# Mutating a minibinder against acylphosphatase

The target was an acylphosphatase with this sequence: MFDGIKKWFGQLSEPVQKEKAVLQKFSAKYQDCDKVRLHLIFYGKVQGVGFRYRSTMLANELGLTGWVKNLADGTVEMQVQGSTRAIDKLVEELSDNQFIKIDKIDDQKICINNSERKFEMAN

The starting minibinder had this sequence: QQAAREALLRGLSPEERRLYLEILRAEMRGDNQEFDRVLDEFYRASRRGGYSEVEALRRLDDIQDVALVRAEEIRAQ

The predicted pose of the binder on its target:
Amino acid sequence: MFDGIKKWFGQLSEPVQKEKAVLQKFSAKYQDCDKVRLHLIFYGKVQGVGFRYRSTMLANELGLTGWVKNLADGTVEMQVQGSTRAIDKLVEELSDNQFIKIDKIDDQKICINNSERKFEMAN
Amino acid sequence: QQAAREALLRGLSPEERRLYLEILRAEMRGDNQEFDRVLDEFYRASRRGGYSEVEALRRLDDIQDVALVRAEEIRAQ
Repeated sequence: MFDGIKKWFGQLSEPVQKEKAVLQKFSAKYQDCDKVRLHLIFYGKVQGVGFRYRSTMLANELGLTGWVKNLADGTVEMQVQGSTRAIDKLVEELSDNQFIKIDKIDDQKICINNSERKFEMAN
Repeated sequence: QQAAREALLRGLSPEERRLYLEILRAEMRGDNQEFDRVLDEFYRASRRGGYSEVEALRRLDDIQDVALVRAEEIRAQ
């Protein structure tokens, strides 16, 4: 009963809840590299759980650029640019959150945007 | 846990406290769009109160977790 037993919440250690933290390794799929741009669609419990704000905070801490936005169908769309290792870390940290539940990520490599300087919310 | 939540809530400005209650209310209604919109208002309130972008994002992250846990506690009753 993880929902009713969130005692570690107040201690601010996010419990390692699920193996889903190991579903996606972009450093493996795209060969570990220092700069890539990915178009991502996140499925699951990803709206109404602070996903955009948390991902914005984490992405900027990791030196990633891009944007994130909620889509009308309940998914979250992201374009994220930086090292494959930093993108892996972003997804890992989002997956370790007790309120966010990522069921699936669709990913596509897209063209680099060399003028982009930060990560921000698009909506 | 409980002490940390109480300390966070005590540190909110009156505007931030009102918005926290709105965030909680939106979560209880399952209104995802309202929940996300009021989070934006909370962020902006923190910025007007003098917090840096990094600090305001951290405050927002903390307060949304508090609201979500509180909503779960209420639902469990």

Every structure and binding outcome described here was predicted by computer, and none was measured.

## 1. Positions 65, 66 and 72

The first variant made three mutations in the binder's fourth helix: D to A at position 65, V to A at position 66 and E to A at position 72. The parent, meaning the best design so far, was the starting sequence, which had no reliable placement on the target and so no contacts to assign. Predicted binding was essentially unchanged. Trimming these side chains left the placement uncertain, and the mutations were dropped.

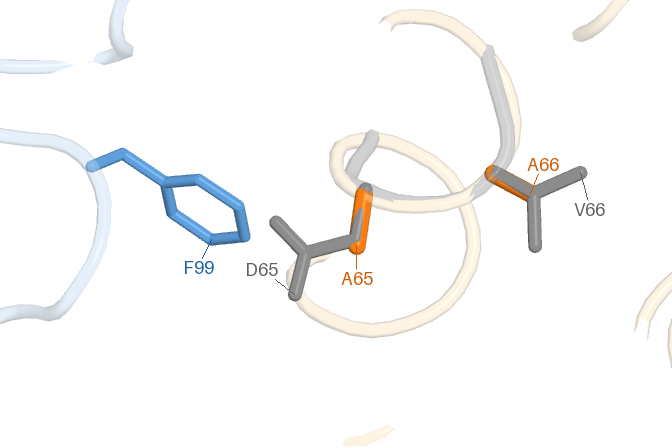
D to A at position 65 and V to A at position 66 near target F99, with the parent overlaid on the variant's pose, old side chains in gray, new ones in orange and target residues in blue. The close-ups each come from a single predicted structure, whose polar contacts are dashed; the text counts only contacts that most of the models share.

## 2. Positions 35, 40 and 60

This variant combined F to A at position 35 and D to E at position 40, in helix 3, with L to V at position 60, in helix 4. Computed binding went down, and the parent was kept. Neither design docked convincingly, so contacts could not explain the loss, although shrinking two hydrophobic side chains may have removed useful packing.

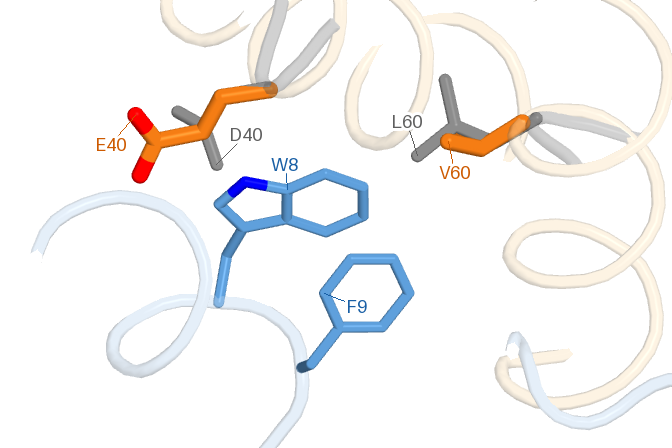
D to E at position 40 and L to V at position 60 with target W8 and F9, the parent overlaid on the variant's pose.

## 3. Position 65

The mutation D to E at position 65 kept the negative charge and lengthened the side chain by one carbon. Predicted binding stayed about the same. The extra reach did not settle the binder on a site, and the aspartate was retained.

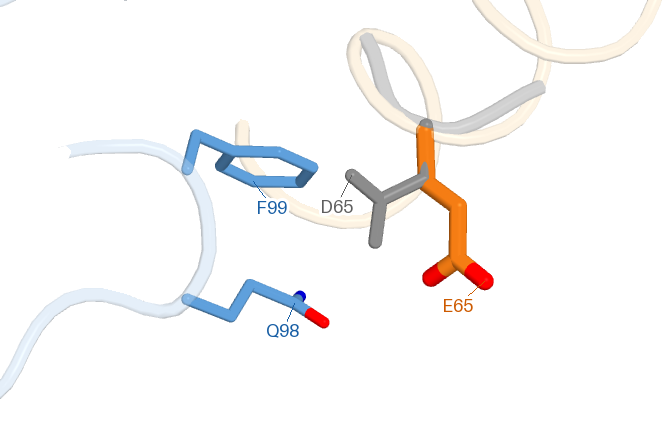
D to E at position 65 with target Q98 and F99, the parent overlaid on the variant's pose.

## 4. Positions 69 and 72

Helix 4 received V to M at position 69 and E to A at position 72. The variant was expected to bind about as well as the parent. A longer hydrophobic side chain and one less charge still gave no dependable complex, and neither mutation was kept.

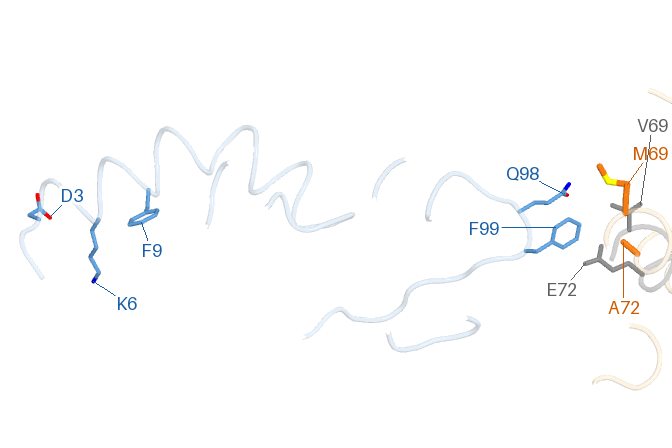
V to M at position 69 and E to A at position 72, with target K6, F9 and F99.

## 5. Positions 32, 57 and 72

Here N to K at position 32, in helix 3, came with L to M at position 57 and E to T at position 72, in helix 4. Predicted binding was reduced, so the starting design remained the parent. With three simultaneous changes and no trustworthy interface, the cause could not be identified.

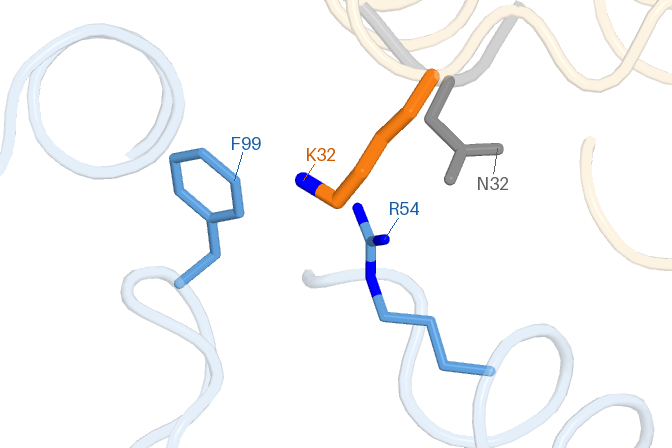
N to K at position 32 with target R54 and F99, the parent overlaid on the variant's pose.

## 6. Position 65

The mutation D to A at position 65 was now tested alone. Computed binding held level, the docking remained uncertain, and the alanine was discarded. Together with variant 3, this suggested that the acid mattered little while the binder lacked a defined site.

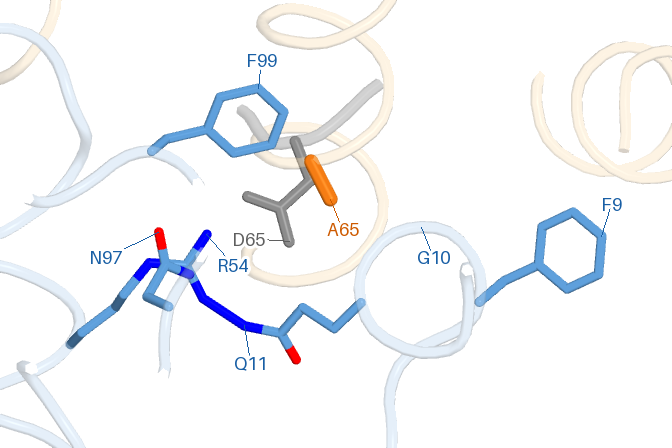
D to A at position 65, with target F9, R54, N97 and F99.

## 7. Positions 5 and 32

This variant paired R to I at position 5, in helix 1, with N to P at position 32, at the start of helix 3. Neither old residue had assignable contacts. Predicted binding was improved, and the variant became the parent.

The binder now had a defined placement, yet the new residues contributed little contact. Binder I5 only grazed the target's own I5, and binder P32 brushed target Q47 and G48. Unchanged residues made firmer contacts, among them binder D61 and D65, which formed salt bridges with target K6 and R54. Proline often suits the first turn of a helix and may have steadied this edge of the interface, but neither mutation was tested alone.

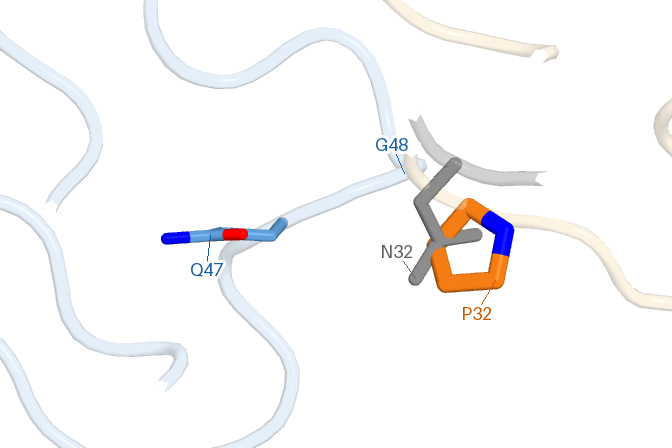
N to P at position 32, with target Q47 and G48.

## 8. Positions 5, 61 and 65

The mutations were I to S at position 5, D to Q at position 61 and D to W at position 65. In the parent, binder I5 made only its glancing contact, while both aspartates paired with target K6 and R54. Binder D61 also had a backbone hydrogen bond with target K6 and lay against target M57.

Predicted binding was weaker, and the variant was set aside. The binder no longer had a clear position on the target. Removing both acids from a positively charged patch was a plausible cause, though the bulky tryptophan or the loss of isoleucine could also have contributed.

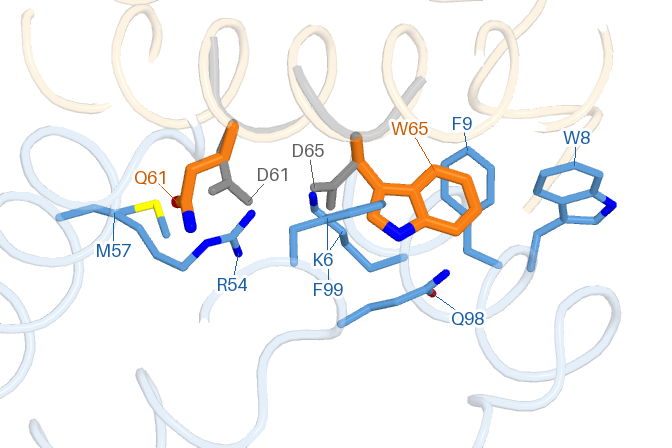
D to Q at position 61 and D to W at position 65 with target K6, R54, M57 and F99, the variant overlaid on the parent's pose.

## 9. Positions 36 and 60

This variant carried D to L at position 36 and L to Y at position 60. Binder D36 had hydrogen-bonded to target N70 and to the backbone of target G48, and binder L60 had rested against target Y53.

Computed binding went down, the docking became unreliable, and the parent stayed. A leucine side chain cannot make the aspartate's hydrogen bonds, and tyrosine may have been too large for the space beside target Y53. Either change could have accounted for the result.

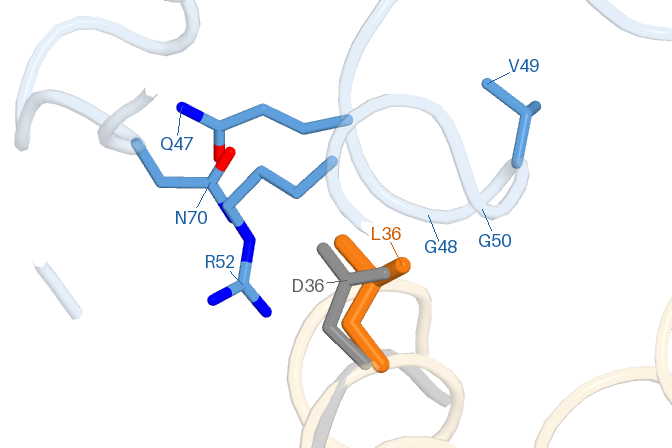
D to L at position 36 with target G48, R52 and N70, the variant overlaid on the parent's pose.

## 10. Positions 45, 47 and 61

Helix 3 received A to V at position 45 and R to L at position 47, and helix 4 received D to L at position 61. The first two positions had no consistent contact with the target. Binder D61 had bridged to target K6 and R54 and touched target M57.

Predicted binding was much stronger, and all three mutations were carried forward. Binder L61 nestled against target Y53, R54 and M57, while binder V45 and L47 still made no lasting contact. Elsewhere, binder D40 gained a salt bridge with target R52, binder Q64 gained a hydrogen bond to the backbone of target G50, and binder F35 lost its contact with target V49.

An aromatic ring, a methionine and the carbon stem of an arginine can form a largely nonpolar surface, which probably suited leucine better than aspartate despite the lost salt bridges. That made position 61 the likeliest source of the gain, although indirect help from the other two mutations could not be excluded.

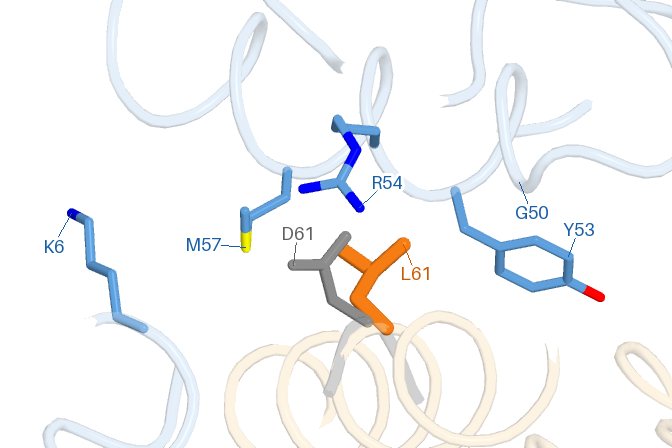
D to L at position 61, with target K6, Y53, R54 and M57.

## 11. Position 57

The single mutation L to M at position 57 replaced a helix 4 leucine that had touched target Y53 and the target's own M57. Computed binding went up, making this variant the new parent.

The binder's methionine kept both contacts and added target T56, while a backbone hydrogen bond between binder D40 and target Y53 was lost. Being longer and unbranched, methionine probably followed the surface of the target helix more closely. The same mutation had been part of variant 5, where predicted binding fell, but there it had two companions and a parent without a settled site.

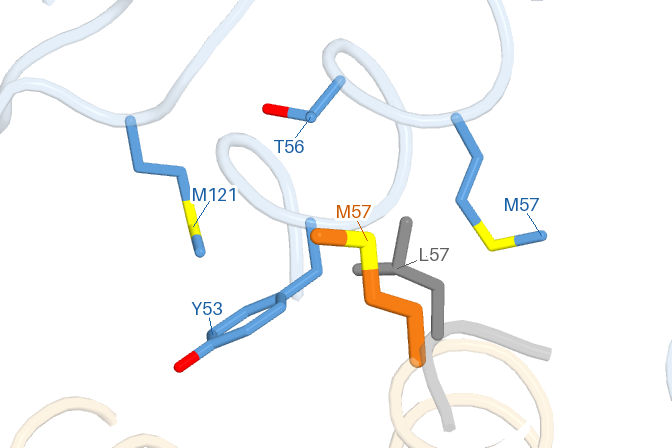
L to M at binder position 57, with target Y53, T56, M57 and M121.

## 12. Position 69

The mutation V to M at position 69 lengthened a side chain that had leaned on target F9. Predicted binding was essentially unchanged, and the valine stayed. The methionine reached target F99 as well as F9, but the added contact may have been too peripheral to repay the cost of ordering a flexible side chain.

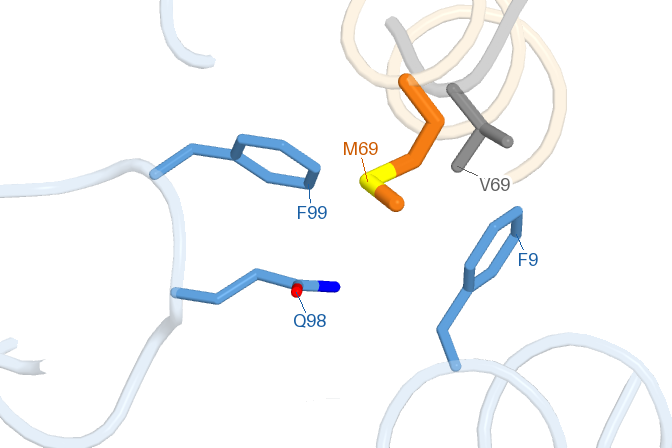
V to M at position 69, with target F9, Q98 and F99.

## 13. Positions 1 and 64

This variant joined Q to I at position 1 with Q to K at position 64. Binder Q1, in the terminal loop, had lain against target W8, and binder Q64, in helix 4, had hydrogen-bonded to the backbone of target V49 and G50.

Computed binding stayed about level, so the parent was retained. Binder I1 still touched target W8. Binder K64 kept the bond to target V49 and packed against it, but lost the bond to G50. The contact of binder L39 with target Y53 and the salt bridge of binder D65 with target R54 also disappeared. Lysine, another long hydrogen-bond donor, apparently stood in adequately for glutamine.

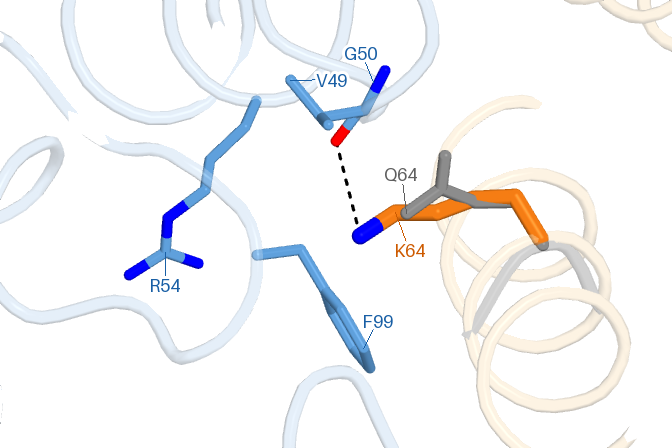
Q to K at position 64, with target V49, G50, R54 and F99.

## 14. Positions 43 and 65

The mutations were Y to F at position 43, in helix 3, and D to E at position 65. Binder Y43 had packed against target Y53, while binder D65 had paired with target R54 and touched target F99.

The variant was expected to be neither a stronger nor a weaker binder and was not adopted. Binder F43 preserved the ring contact, and binder E65 kept the salt bridge while exchanging target F99 for a hydrogen bond to target N97. Target G50 gained a contact with binder L61 but lost its bond to binder Q64. The ring and the charge seemed to matter more than the hydroxyl or the acid's length.

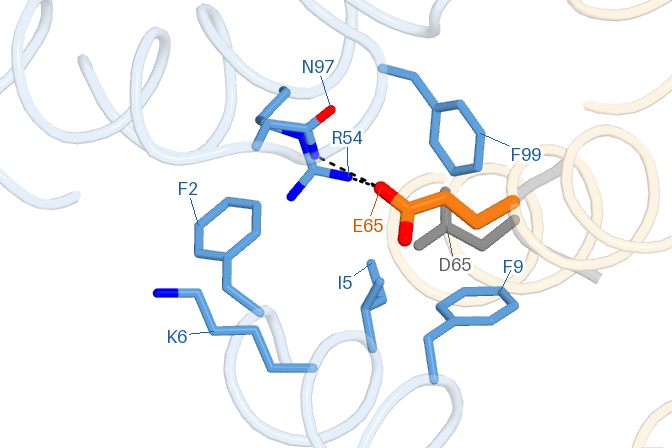
D to E at position 65, with target R54, N97 and F99.

## 15. Positions 40, 58 and 64

This variant combined D to W at position 40, R to M at position 58 and Q to W at position 64. Binder D40 had formed a salt bridge with target R52 and a hydrogen bond with target Y53. Binder R58, in helix 4, had only skimmed target M1 and M57, and binder Q64 had held the backbone of target V49 and G50.

Predicted binding was greatly reduced, and the mutations were rejected. No credible docking remained. The two tryptophans probably broke polar contacts and crowded the interface from both helices, although the share of each of the three mutations was unknown.

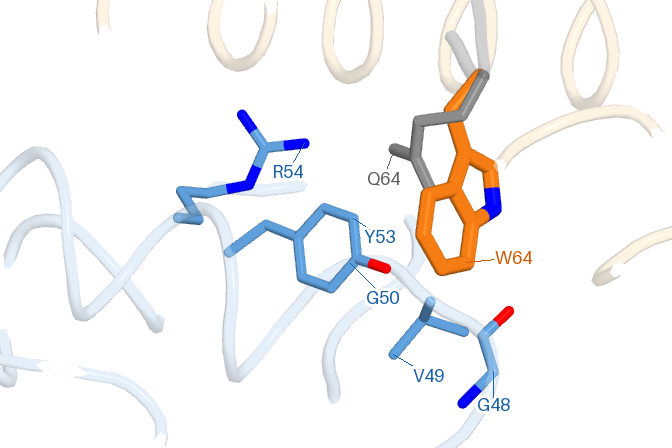
Q to W at position 64, with target G48, V49, G50, Y53 and R54.

## 16. Positions 62 and 69

Helix 4 received D to L at position 62 and V to M at position 69, where the old residues had touched target F2 and F9, respectively. Predicted binding showed no clear change, and the parent stayed. Binder L62 now met target F9, and binder M69 met target W8. The side chains appeared to trade one aromatic partner for another without a net benefit.

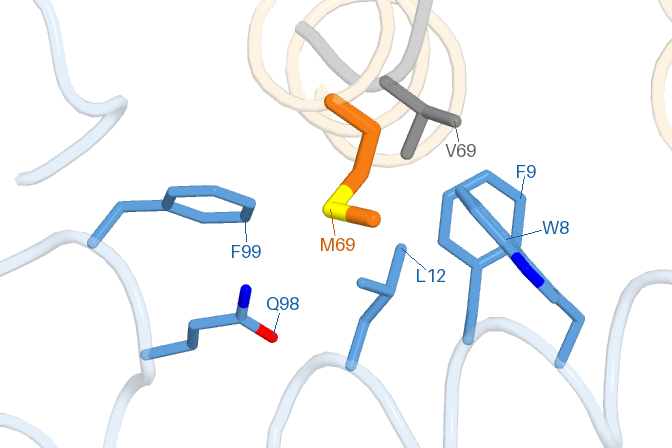
V to M at position 69, with target W8, F9 and F99.

## 17. Position 62

The mutation D to Q at position 62 put a neutral amide in place of the acid that had rested on target F2. Computed binding was about the same, and the glutamine was not kept. It found no regular partner, and binder V69 lost its contact with target F9, which suggested that neither contact contributed much.

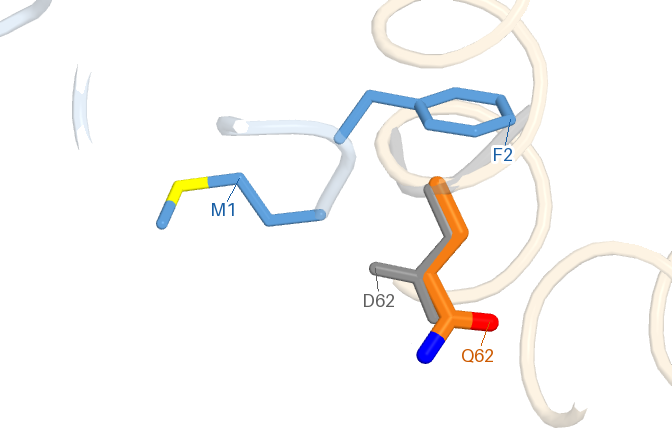
D to Q at position 62, with target M1 and F2.

## 18. Positions 1, 35 and 68

Here the mutations were Q to G at position 1, F to Q at position 35 and L to T at position 68, in helix 4. The old residues had packed against target W8, G48 and F99, respectively. This variant was expected to be a weaker binder and was discarded.

Binder G1 made only a faint contact with target Q11, while binder Q35 and T68 kept their predecessors' partners. Binder D36 gained a salt bridge with target R52, binder Y43 reached target M121, and binder Q64 shifted a backbone bond from target G50 to G48. Binder L39 and V69 lost their contacts with target Y53 and F9. The smaller, more polar residues at positions 35 and 68 may have covered the same partners less well, but the glycine could also have played a part.

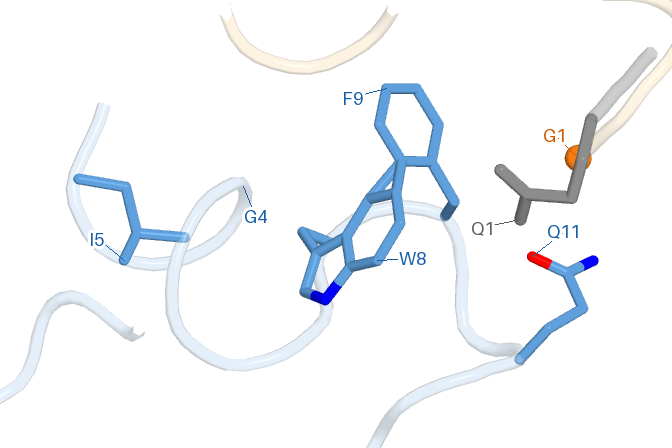
Q to G at position 1, with target W8, F9 and Q11.

## 19. Position 62

The mutation D to E at position 62 lengthened the acid that had touched target F2. Predicted binding was effectively unchanged, and the aspartate remained. The glutamate lay against target I5 instead. As with leucine and glutamine here, the contacts changed without evident consequence, implying a permissive position.

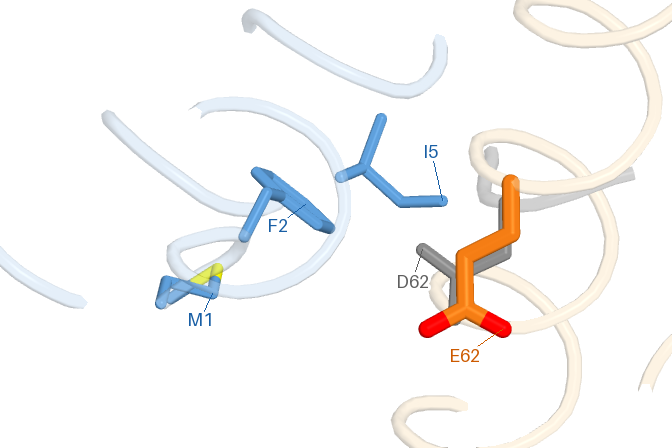
D to E at position 62, with target M1, F2 and I5.

## The resulting design and what the predictions favored

The best design was variant 11, with this sequence: QQAAIEALLRGLSPEERRLYLEILRAEMRGDPQEFDRVLDEFYRVSLRGGYSEVEAMRRLLDIQDVALVRAEEIRAQ

It carried R to I at position 5, N to P at position 32, A to V at position 45, R to L at position 47, L to M at position 57 and D to L at position 61. Its predicted binding was much stronger than that of the starting design, and its interface was modelled with confidence.

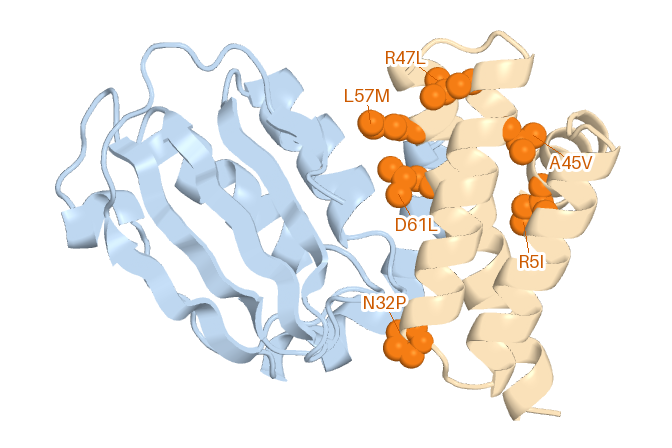
The whole final complex, with the target in pale blue, the binder in pale orange and the side chains that differ from the start as orange spheres.

The predictions favored a hydrophobic cluster around target Y53, supplied by binder L39, Y43, M57, L60 and L61 from helices 3 and 4. Methionine at position 57 was the only gain isolated by a single mutation, and leucine at position 61 accompanied the largest gain. Position 43 accepted either tyrosine or phenylalanine.

Around that cluster, they favored polar side chains matched to specific partners: binder D36 with target G48 and N70, binder D40 with target R52, a long hydrogen-bond donor at position 64 facing the backbone of target V49, and an acid at position 65 near target R54. Binder P32 and F35 lay along the target's Q47 and G48, and binder L68 covered target F99. The substitutions tried at positions 62 and 69 made little difference.

The changes to avoid were inferred from combined mutations and were therefore less certain. The predictions disfavored variants that put large aromatic residues at positions 40, 60, 64 or 65, removed the hydrogen-bonding side chain at position 36, or made positions 35 and 68 smaller and more polar. Overall, they favored aliphatic side chains fitted around target Y53 and M57, with the surrounding polar contacts preserved.